# Designing a minibinder for a bacterial NIPSNAP protein

A lone tryptophan sits among tyrosines and aliphatic side chains at this site on a bacterial NIPSNAP domain-containing protein, where helices meet strands. All structures and binding effects here are computed, not measured, and may be mistaken.

Target: MENKVQEILIYKLKENTGHEFHKIMTEESVPLHKRKGLKIIYCAKSLHDVDSYCLIREFDSLEQLERSQEKFYSDDDWVNGPREKIVSLIVSSSRFISKKGFMS

Starting 65-residue binder: RSAAERVLSEFPNVTPEQRKAAREAVALWLIAGAPPEVVLRLLERRLGSPETARRILDAIERNFQ

A model of the two together, with the target as the first chain:
Amino acid sequence: MENKVQEILIYKLKENTGHEFHKIMTEESVPLHKRKGLKIIYCAKSLHDVDSYCLIREFDSLEQLERSQEKFYSDDDWVNGPREKIVSLIVSSSRFISKKGFMS
Amino acid sequence: RSAAERVLSEFPNVTPEQRKAAREAVALWLIAGAPPEVVLRLLERRLGSPETARRILDAIERNFQ
């Protein structure tokens, strides 16, 4: 009886950096998530604004989300890998956490 | 200039510990969308000063609303 959750992040990026951000996501962040066991459902630039970016991740619960993200964001492979490159391009972010399948 | 350095520009005499903690806190705020209480707990653990942790969190909120 697990209530999986999906975390939706919308990033506003610095002007004209959407392609660079997506390249970092696909080449470094996504592969790292996979190696560490985190599940990315979706990540892409917005069709209407290349400097708006959506990331959707899935977790088994809110508790599991908090524990796995704490572990992931403190991991040396993240800290010494893509963290600063990604942070440098984000102007702001919004997060929404929903039960899995809220759009069906 | 990095997102953390923008936050820290509001502070005189930034220590290496404060700089490292601010980088971690800003990353959690921006990348993970972490709520203020999670970021505050991180800052308190890193810095050992509830007052300093609050000041840095307030600066993060001002810079990245």
């Amino acid at each position: 009886m697990e209530n999986k959750v999906q975390e939706i992040l919308i990033y506003k990026l610095k002007e004209n950096t959407g392609h660079e951000f997506h390249k970092i996501m696909t080449e470094e962040s996504v592969p790292l998530h996979k190696r560490k066991g985190l599940k990315i459902i979706y990540c892409a630039k917005s069709l209407h604004d290349v400097d708006s970016y959506c990331l959707i991740r899935e977790f088994d619960s809110l508790e599991q989300l908090e524990r796995s993200q704490e572990k992931f964001y403190s991991d040396d492979d993240w800290v010494n890998g893509p963290r600063e490159k990604i942070v440098s391009l984000i102007v702001s972010s919004s997060r929404f956490i929903s039960k899995k399948g809220f759009m069906s | 200039r990095s997102a953390a350095e923008r936050v820290l520009s509001e502070f005189p005499n930034v220590t290496p510990e404060q700089r490292k903690a601010a980088r971690e806190a800003v990353a959690l705020w921006l990348i993970a969308g972490a709520p203020p209480e999670v970021v505050l707990r991180l800052l308190e653990r890193r810095l050992g000063s509830p007052e300093t942790a609050r000041r840095i969190l307030d600066a993060i909120e001002r810079n990245f609303q």

Each variant changes binder residues in the parent, the best design so far.

## 1. W29A + L30I + G33M

The backbones of W29 and L30 hydrogen-bond to target S93, and that of G33 to R95. L30 also rests on target I90. Do these changes make the complex more or less stable?

Prediction: About equally stable; the parent stays. I30 keeps leucine's contacts and M33 lies against target L9 and S93 to R95, while A29 loses its bond. Gains and losses may cancel.

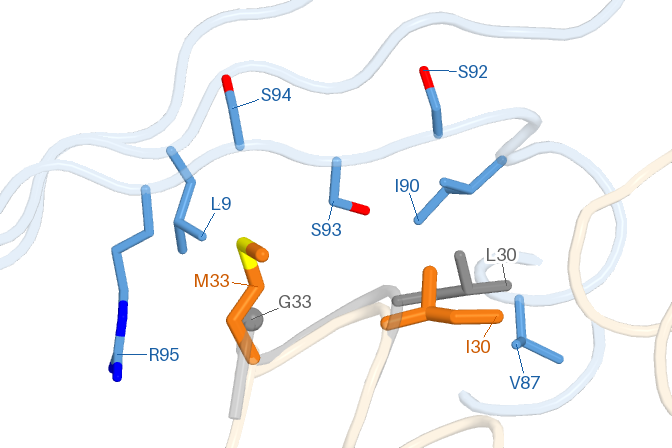
L30I and G33M near target L9, I90, S93 and R95, with old side chains gray, new ones orange and target residues blue. Throughout, dashed lines are the polar contacts of just the one model drawn; some don't hold up in repeat predictions, and the text doesn't count them.

## 2. L30F + A34K

L30 meets target I90, and loop residue A34 grazes R95. Is complex formation favoured or disfavoured?

Prediction: Disfavoured. No reliable pose emerges, so contacts cannot explain the loss or assign it to either change.

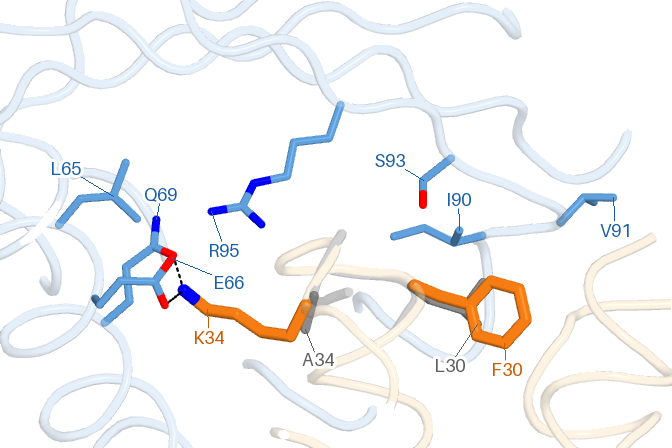
L30F and A34K near target E66, Q69, I90 and R95.

## 3. I31S + A32P

In helix 2, I31 nestles against target Y73, W78, I86 and V87, and A32 against Y73. Their backbones bond to target Y11 and R95, respectively. Would you keep this variant?

Prediction: Drop it; binding suffers badly. Its placement is uncertain. Serine is polar for this hydrophobic patch, and proline may distort the helix.

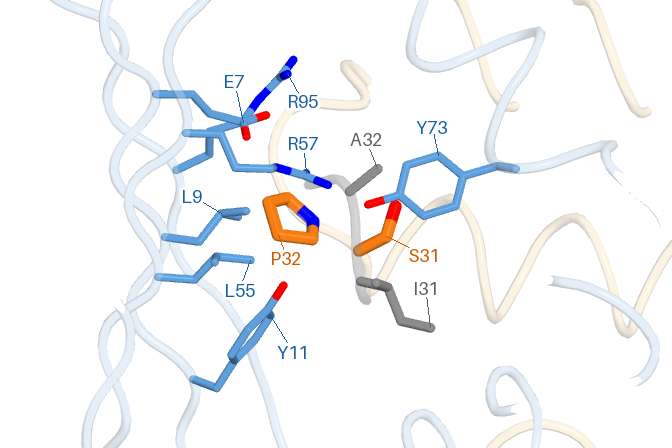
I31S and A32P, laid onto the parent's pose, near target Y11, Y73 and R95.

## 4. E24D + L28G

E24 brushes target R83, and L28 leans on Y73. Would the complex gain or lose stability?

Prediction: It loses a great deal, with no dependable pose. Glycine removes the side chain facing the aromatic ring, and both replacements probably weaken helix 2.

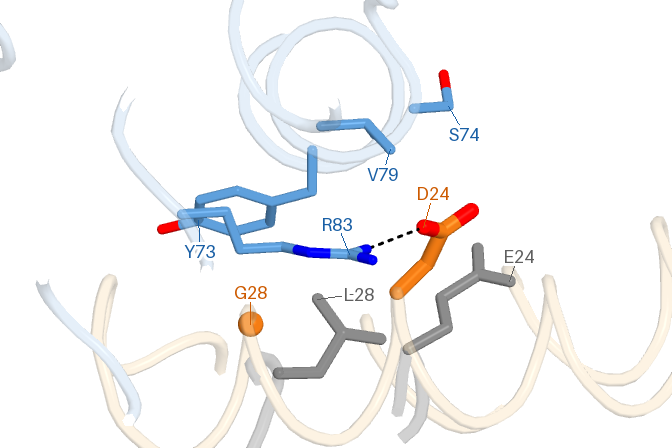
E24D and L28G near target Y73 and R83.

## 5. R23N + E24Q + L30W

R23 and E24 skim target R83, R23 also skims E84, and L30 covers I90. Do the changes favour complex formation?

Prediction: They strongly disfavour it, leaving the pose unresolved. Tryptophan may be too large here, though two charges also disappear.

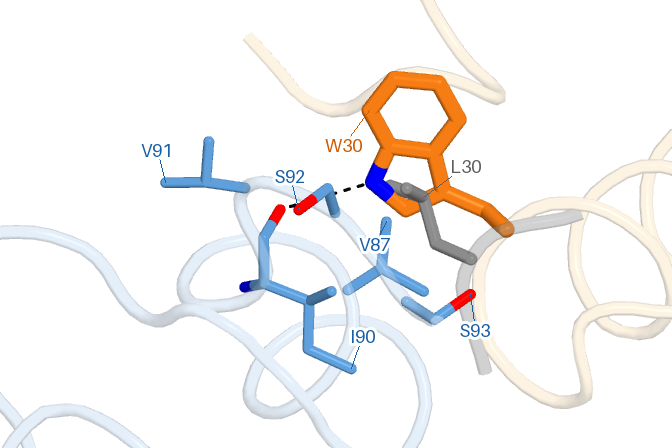
L30W near target V87, I90 and S93.

## 6. A32Y + G33E

A32 touches target Y73, and both binder residues bond to R95 through their backbones. Keep or drop?

Prediction: Drop it; binding suffers. No clear pose results. Tyrosine may crowd the target's Y73, or glutamate may suit this loop poorly.

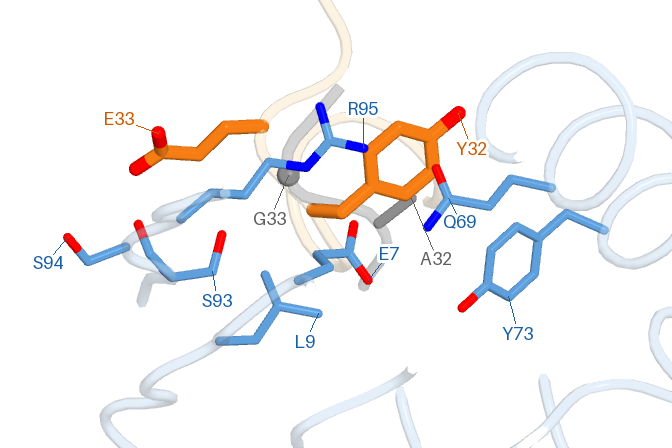
A32Y and G33E near target L9, Y73 and R95.

## 7. I31A + A34K

I31 occupies the hydrophobic patch around target W78, while A34 hardly reaches R95. Is the new complex more or less stable?

Prediction: More stable; this becomes the parent. A31 retains target Y11, Y73 and W78 but releases I86 and V87. K34 makes only glancing contacts. Binder E37 gains a salt bridge to target R95, despite nearing acidic E66, while A32 loses its bond to R95. The smaller alanine may let the helix settle differently, though neither change is tested alone.

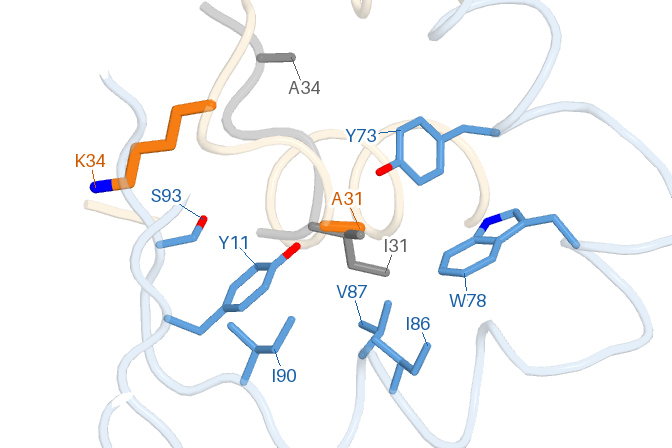
I31A and A34K near target Y11, Y73, W78 and V87.

## 8. P12E + W29Q

Loop residue P12 has no lasting target contact, and W29 now only grazes target S93. Is complex formation favoured or disfavoured?

Prediction: Favoured, and both changes carry forward. The pose shifts, and Q29's backbone bonds to target S93. Binder R23 pairs with target E84, and K34 with E66 and Q69, while A31 leaves Y73. These new polar contacts may explain the gain; E12 itself makes none.

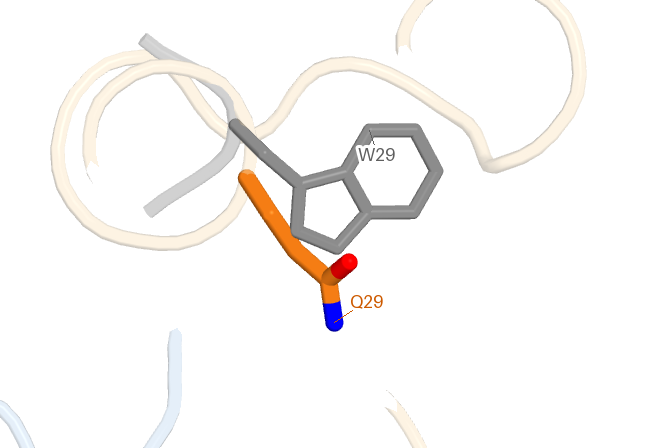
W29Q, with no target residue close enough to draw.

## 9. Q29W + V38I

Q29's backbone bonds to target S93, while V38, in helix 3, has no consistent partner. Would you keep this variant?

Prediction: Drop it; binding suffers. I38 reaches target E66, Q69 and E70, and binder R45 pairs with E70. However, the R23 and K34 salt bridges and the bond at position 29 vanish, perhaps outweighing those additions.

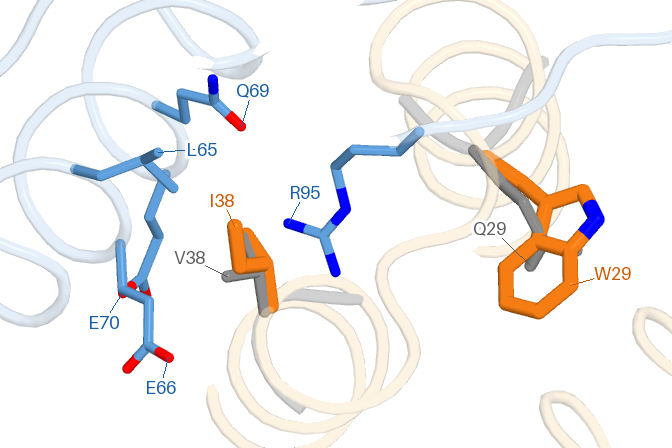
Q29W and V38I, with the parent laid onto the new pose, near target E66, Q69 and E70.

## 10. L30N + G33Q + P35Q

L30 lies on target I90. Loop residues G33 and P35 skim R95, and G33 also skims L9 and S93. Would stability rise or fall?

Prediction: It falls sharply, and placement is unreliable. Asparagine is probably a poor partner for hydrophobic I90, and replacing glycine and proline may reshape the loop.

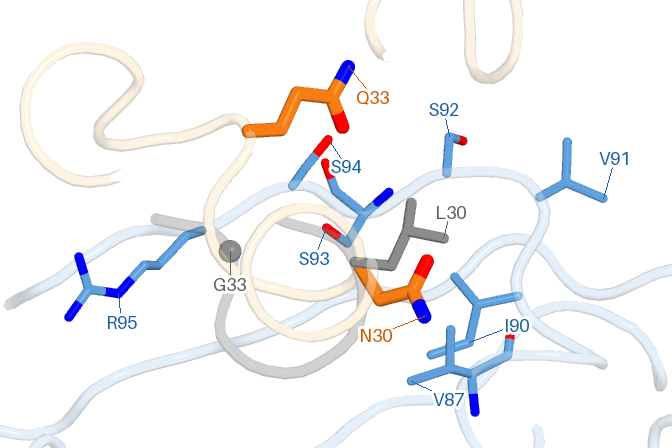
L30N and G33Q, laid onto the parent's pose, near target I90, S93 and R95.

## 11. A31I + K34E

A31 contacts target Y11 and W78. K34 bonds to target E66 and Q69, close to positive R95. Do the changes favour complex formation?

Prediction: They strongly disfavour it, with no trustworthy pose. Glutamate could repel target E66, and isoleucine, accommodated at the start, may no longer fit.

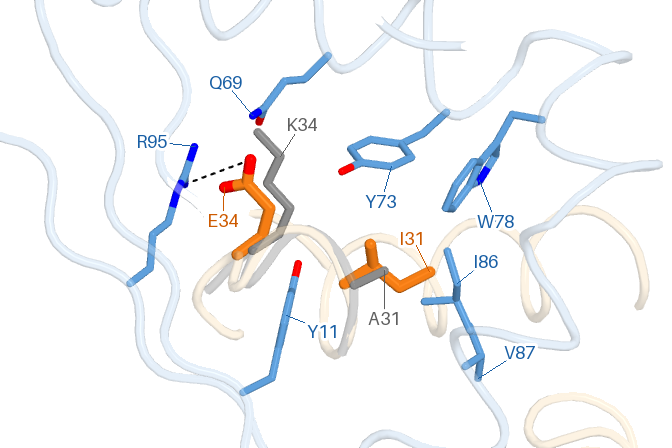
A31I and K34E near target Y11, Q69, W78 and R95.

## 12. R23F + K34Q

R23 and K34 form salt bridges with target E84 and E66, respectively. Keep or drop?

Prediction: Drop it; binding suffers badly. The pose is undetermined. Neutral replacements remove both bridges, on which this parent may depend.

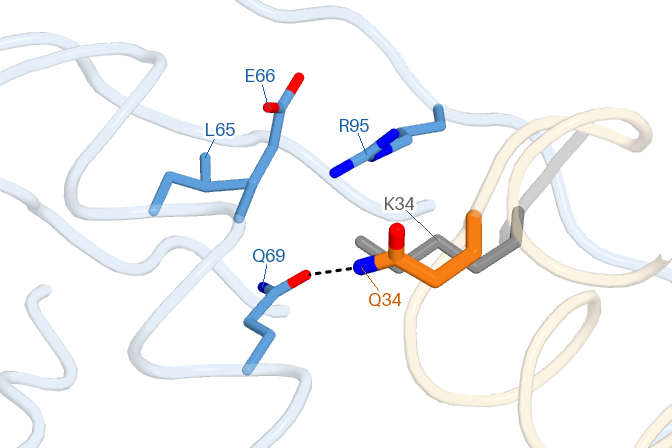
K34Q near target E66, Q69 and R95.

## 13. R6L + A31R

R6, in helix 1, lies near the similarly charged target K14. A31 sits against target W78. Is the new complex more or less stable?

Prediction: Much less stable, with no settled pose. A long, charged arginine in the hydrophobic patch likely costs more than any relief from repulsion at position 6.

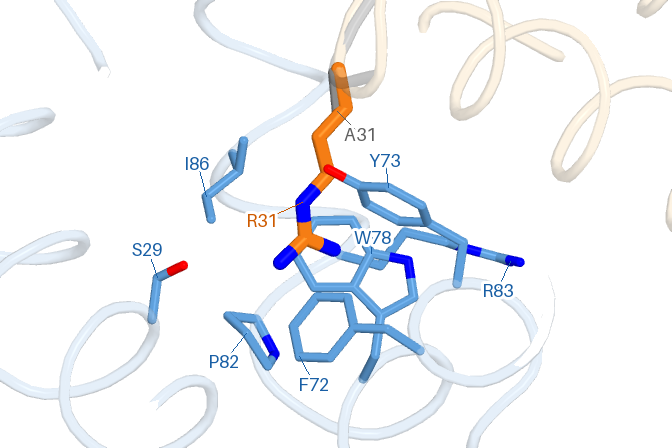
A31R, laid onto the parent's pose, near target Y73, W78 and I86.

## 14. V14P + Q29W + L30F

Loop residue V14 has no regular target contact. Q29 and L30 bond to target S93 through their backbones, and L30 touches I90. Is complex formation favoured or disfavoured?

Prediction: Favoured; all three changes enter the parent. F30 preserves leucine's contacts, W29 only brushes target S93, and P14 stays clear. Binder A31 regains target Y73, while the R23 and K34 bridges disappear. Phenylalanine may cover I90 better, or proline may stiffen its loop. L30F and Q29W each appeared in a losing variant, so context seems to matter.

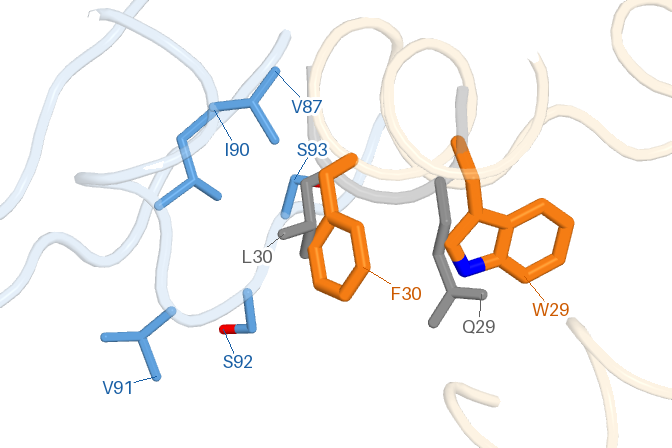
Q29W and L30F near target V87, I90 and S93.

## 15. R23F + F30R + K34F

F30 rests on target I90, while R23 grazes R83 and K34 grazes S93 and R95. Would you keep this variant?

Prediction: Drop it; binding suffers badly. No convincing pose appears. Charge beside hydrophobic I90 is a plausible cause, though the new phenylalanines could contribute.

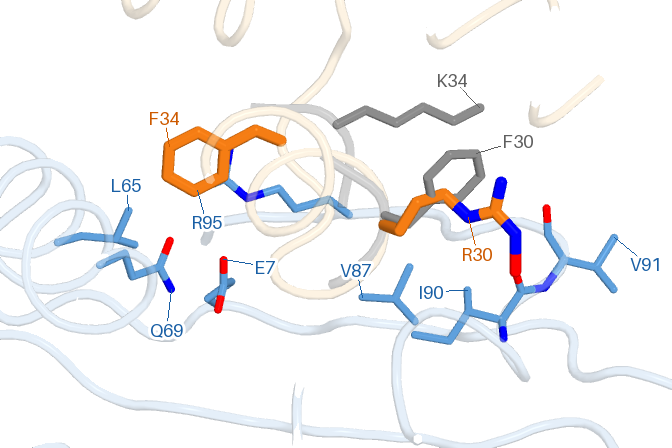
F30R and K34F near target Q69, I90 and R95.

## 16. F30R + A31I

F30 covers target I90, and A31 fits against Y73 and W78. Would the complex gain or lose stability?

Prediction: It loses a great deal, and cannot be placed with confidence. Both changes recur from losing variants, suggesting unwelcome charge at 30, crowding at 31, or both.

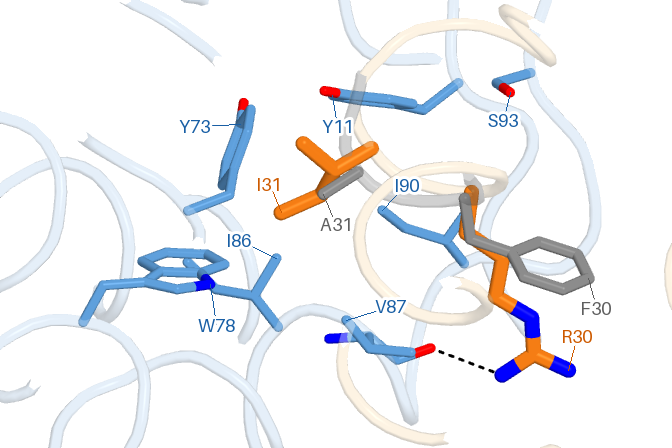
F30R and A31I near target Y73, W78 and I90.

## 17. A32M + E37K

A32 touches target Y73. E37, in helix 3, lies against target E66 and forms a salt bridge with R95. Do the changes favour complex formation?

Prediction: They strongly disfavour it. M32 adds contact with target Q69 and a backbone bond to R95, but K37 disengages. Binder A31 loses target W78, and V38 loses E66 and Q69. Charge reversal breaks the bridge, and methionine may displace its neighbours.

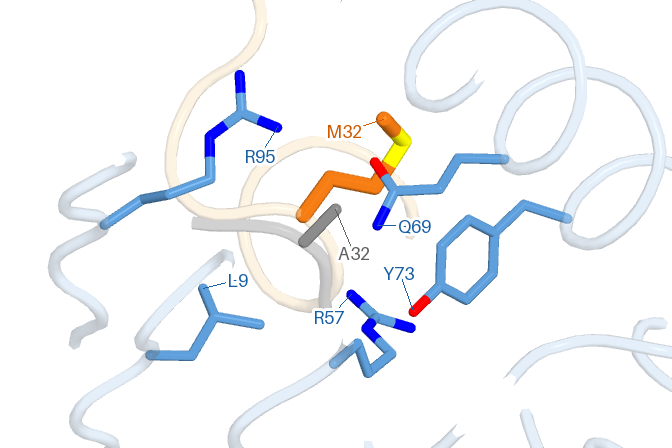
A32M near target Q69, Y73 and R95.

## What this target wants

Variant 14 is the best design, predicted to bind far better than the start, with a confidently modelled interface. It carries P12E, V14P, L30F, I31A and A34K.

Final binder: RSAAERVLSEFENPTPEQRKAAREAVALWFAAGKPPEVVLRLLERRLGSPETARRILDAIERNFQ

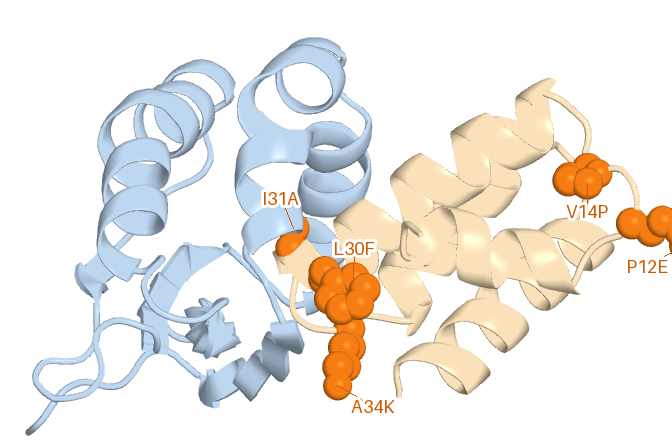
The final complex, with the target pale blue, the binder pale orange and side chains that differ from the start as orange spheres.

The predictions favour a hydrophobic face on helix 2: leucine or phenylalanine at 30 against target I90, alanine at 31 against Y73 and W78, and L28 and a small residue at 32 beside Y73. The backbones at 30 and 31 bond to target S93 and Y11, and A27 touches R83.

On helix 3, the favoured design pairs acidic E37 with target R95 and basic R45 with E70. Binder V38, R41, L42 and R46 extend the contact along the target helix from E66 to S74. Lysine at 34 accompanies every improvement, although its salt bridge comes and goes.

The predictions discourage polar, charged or very large residues at 30, bulk at 31 in the later designs, glycine at 28, proline or large residues at 32, and lysine at 37. Because the changes came in groups, each of these preferences remains an inference.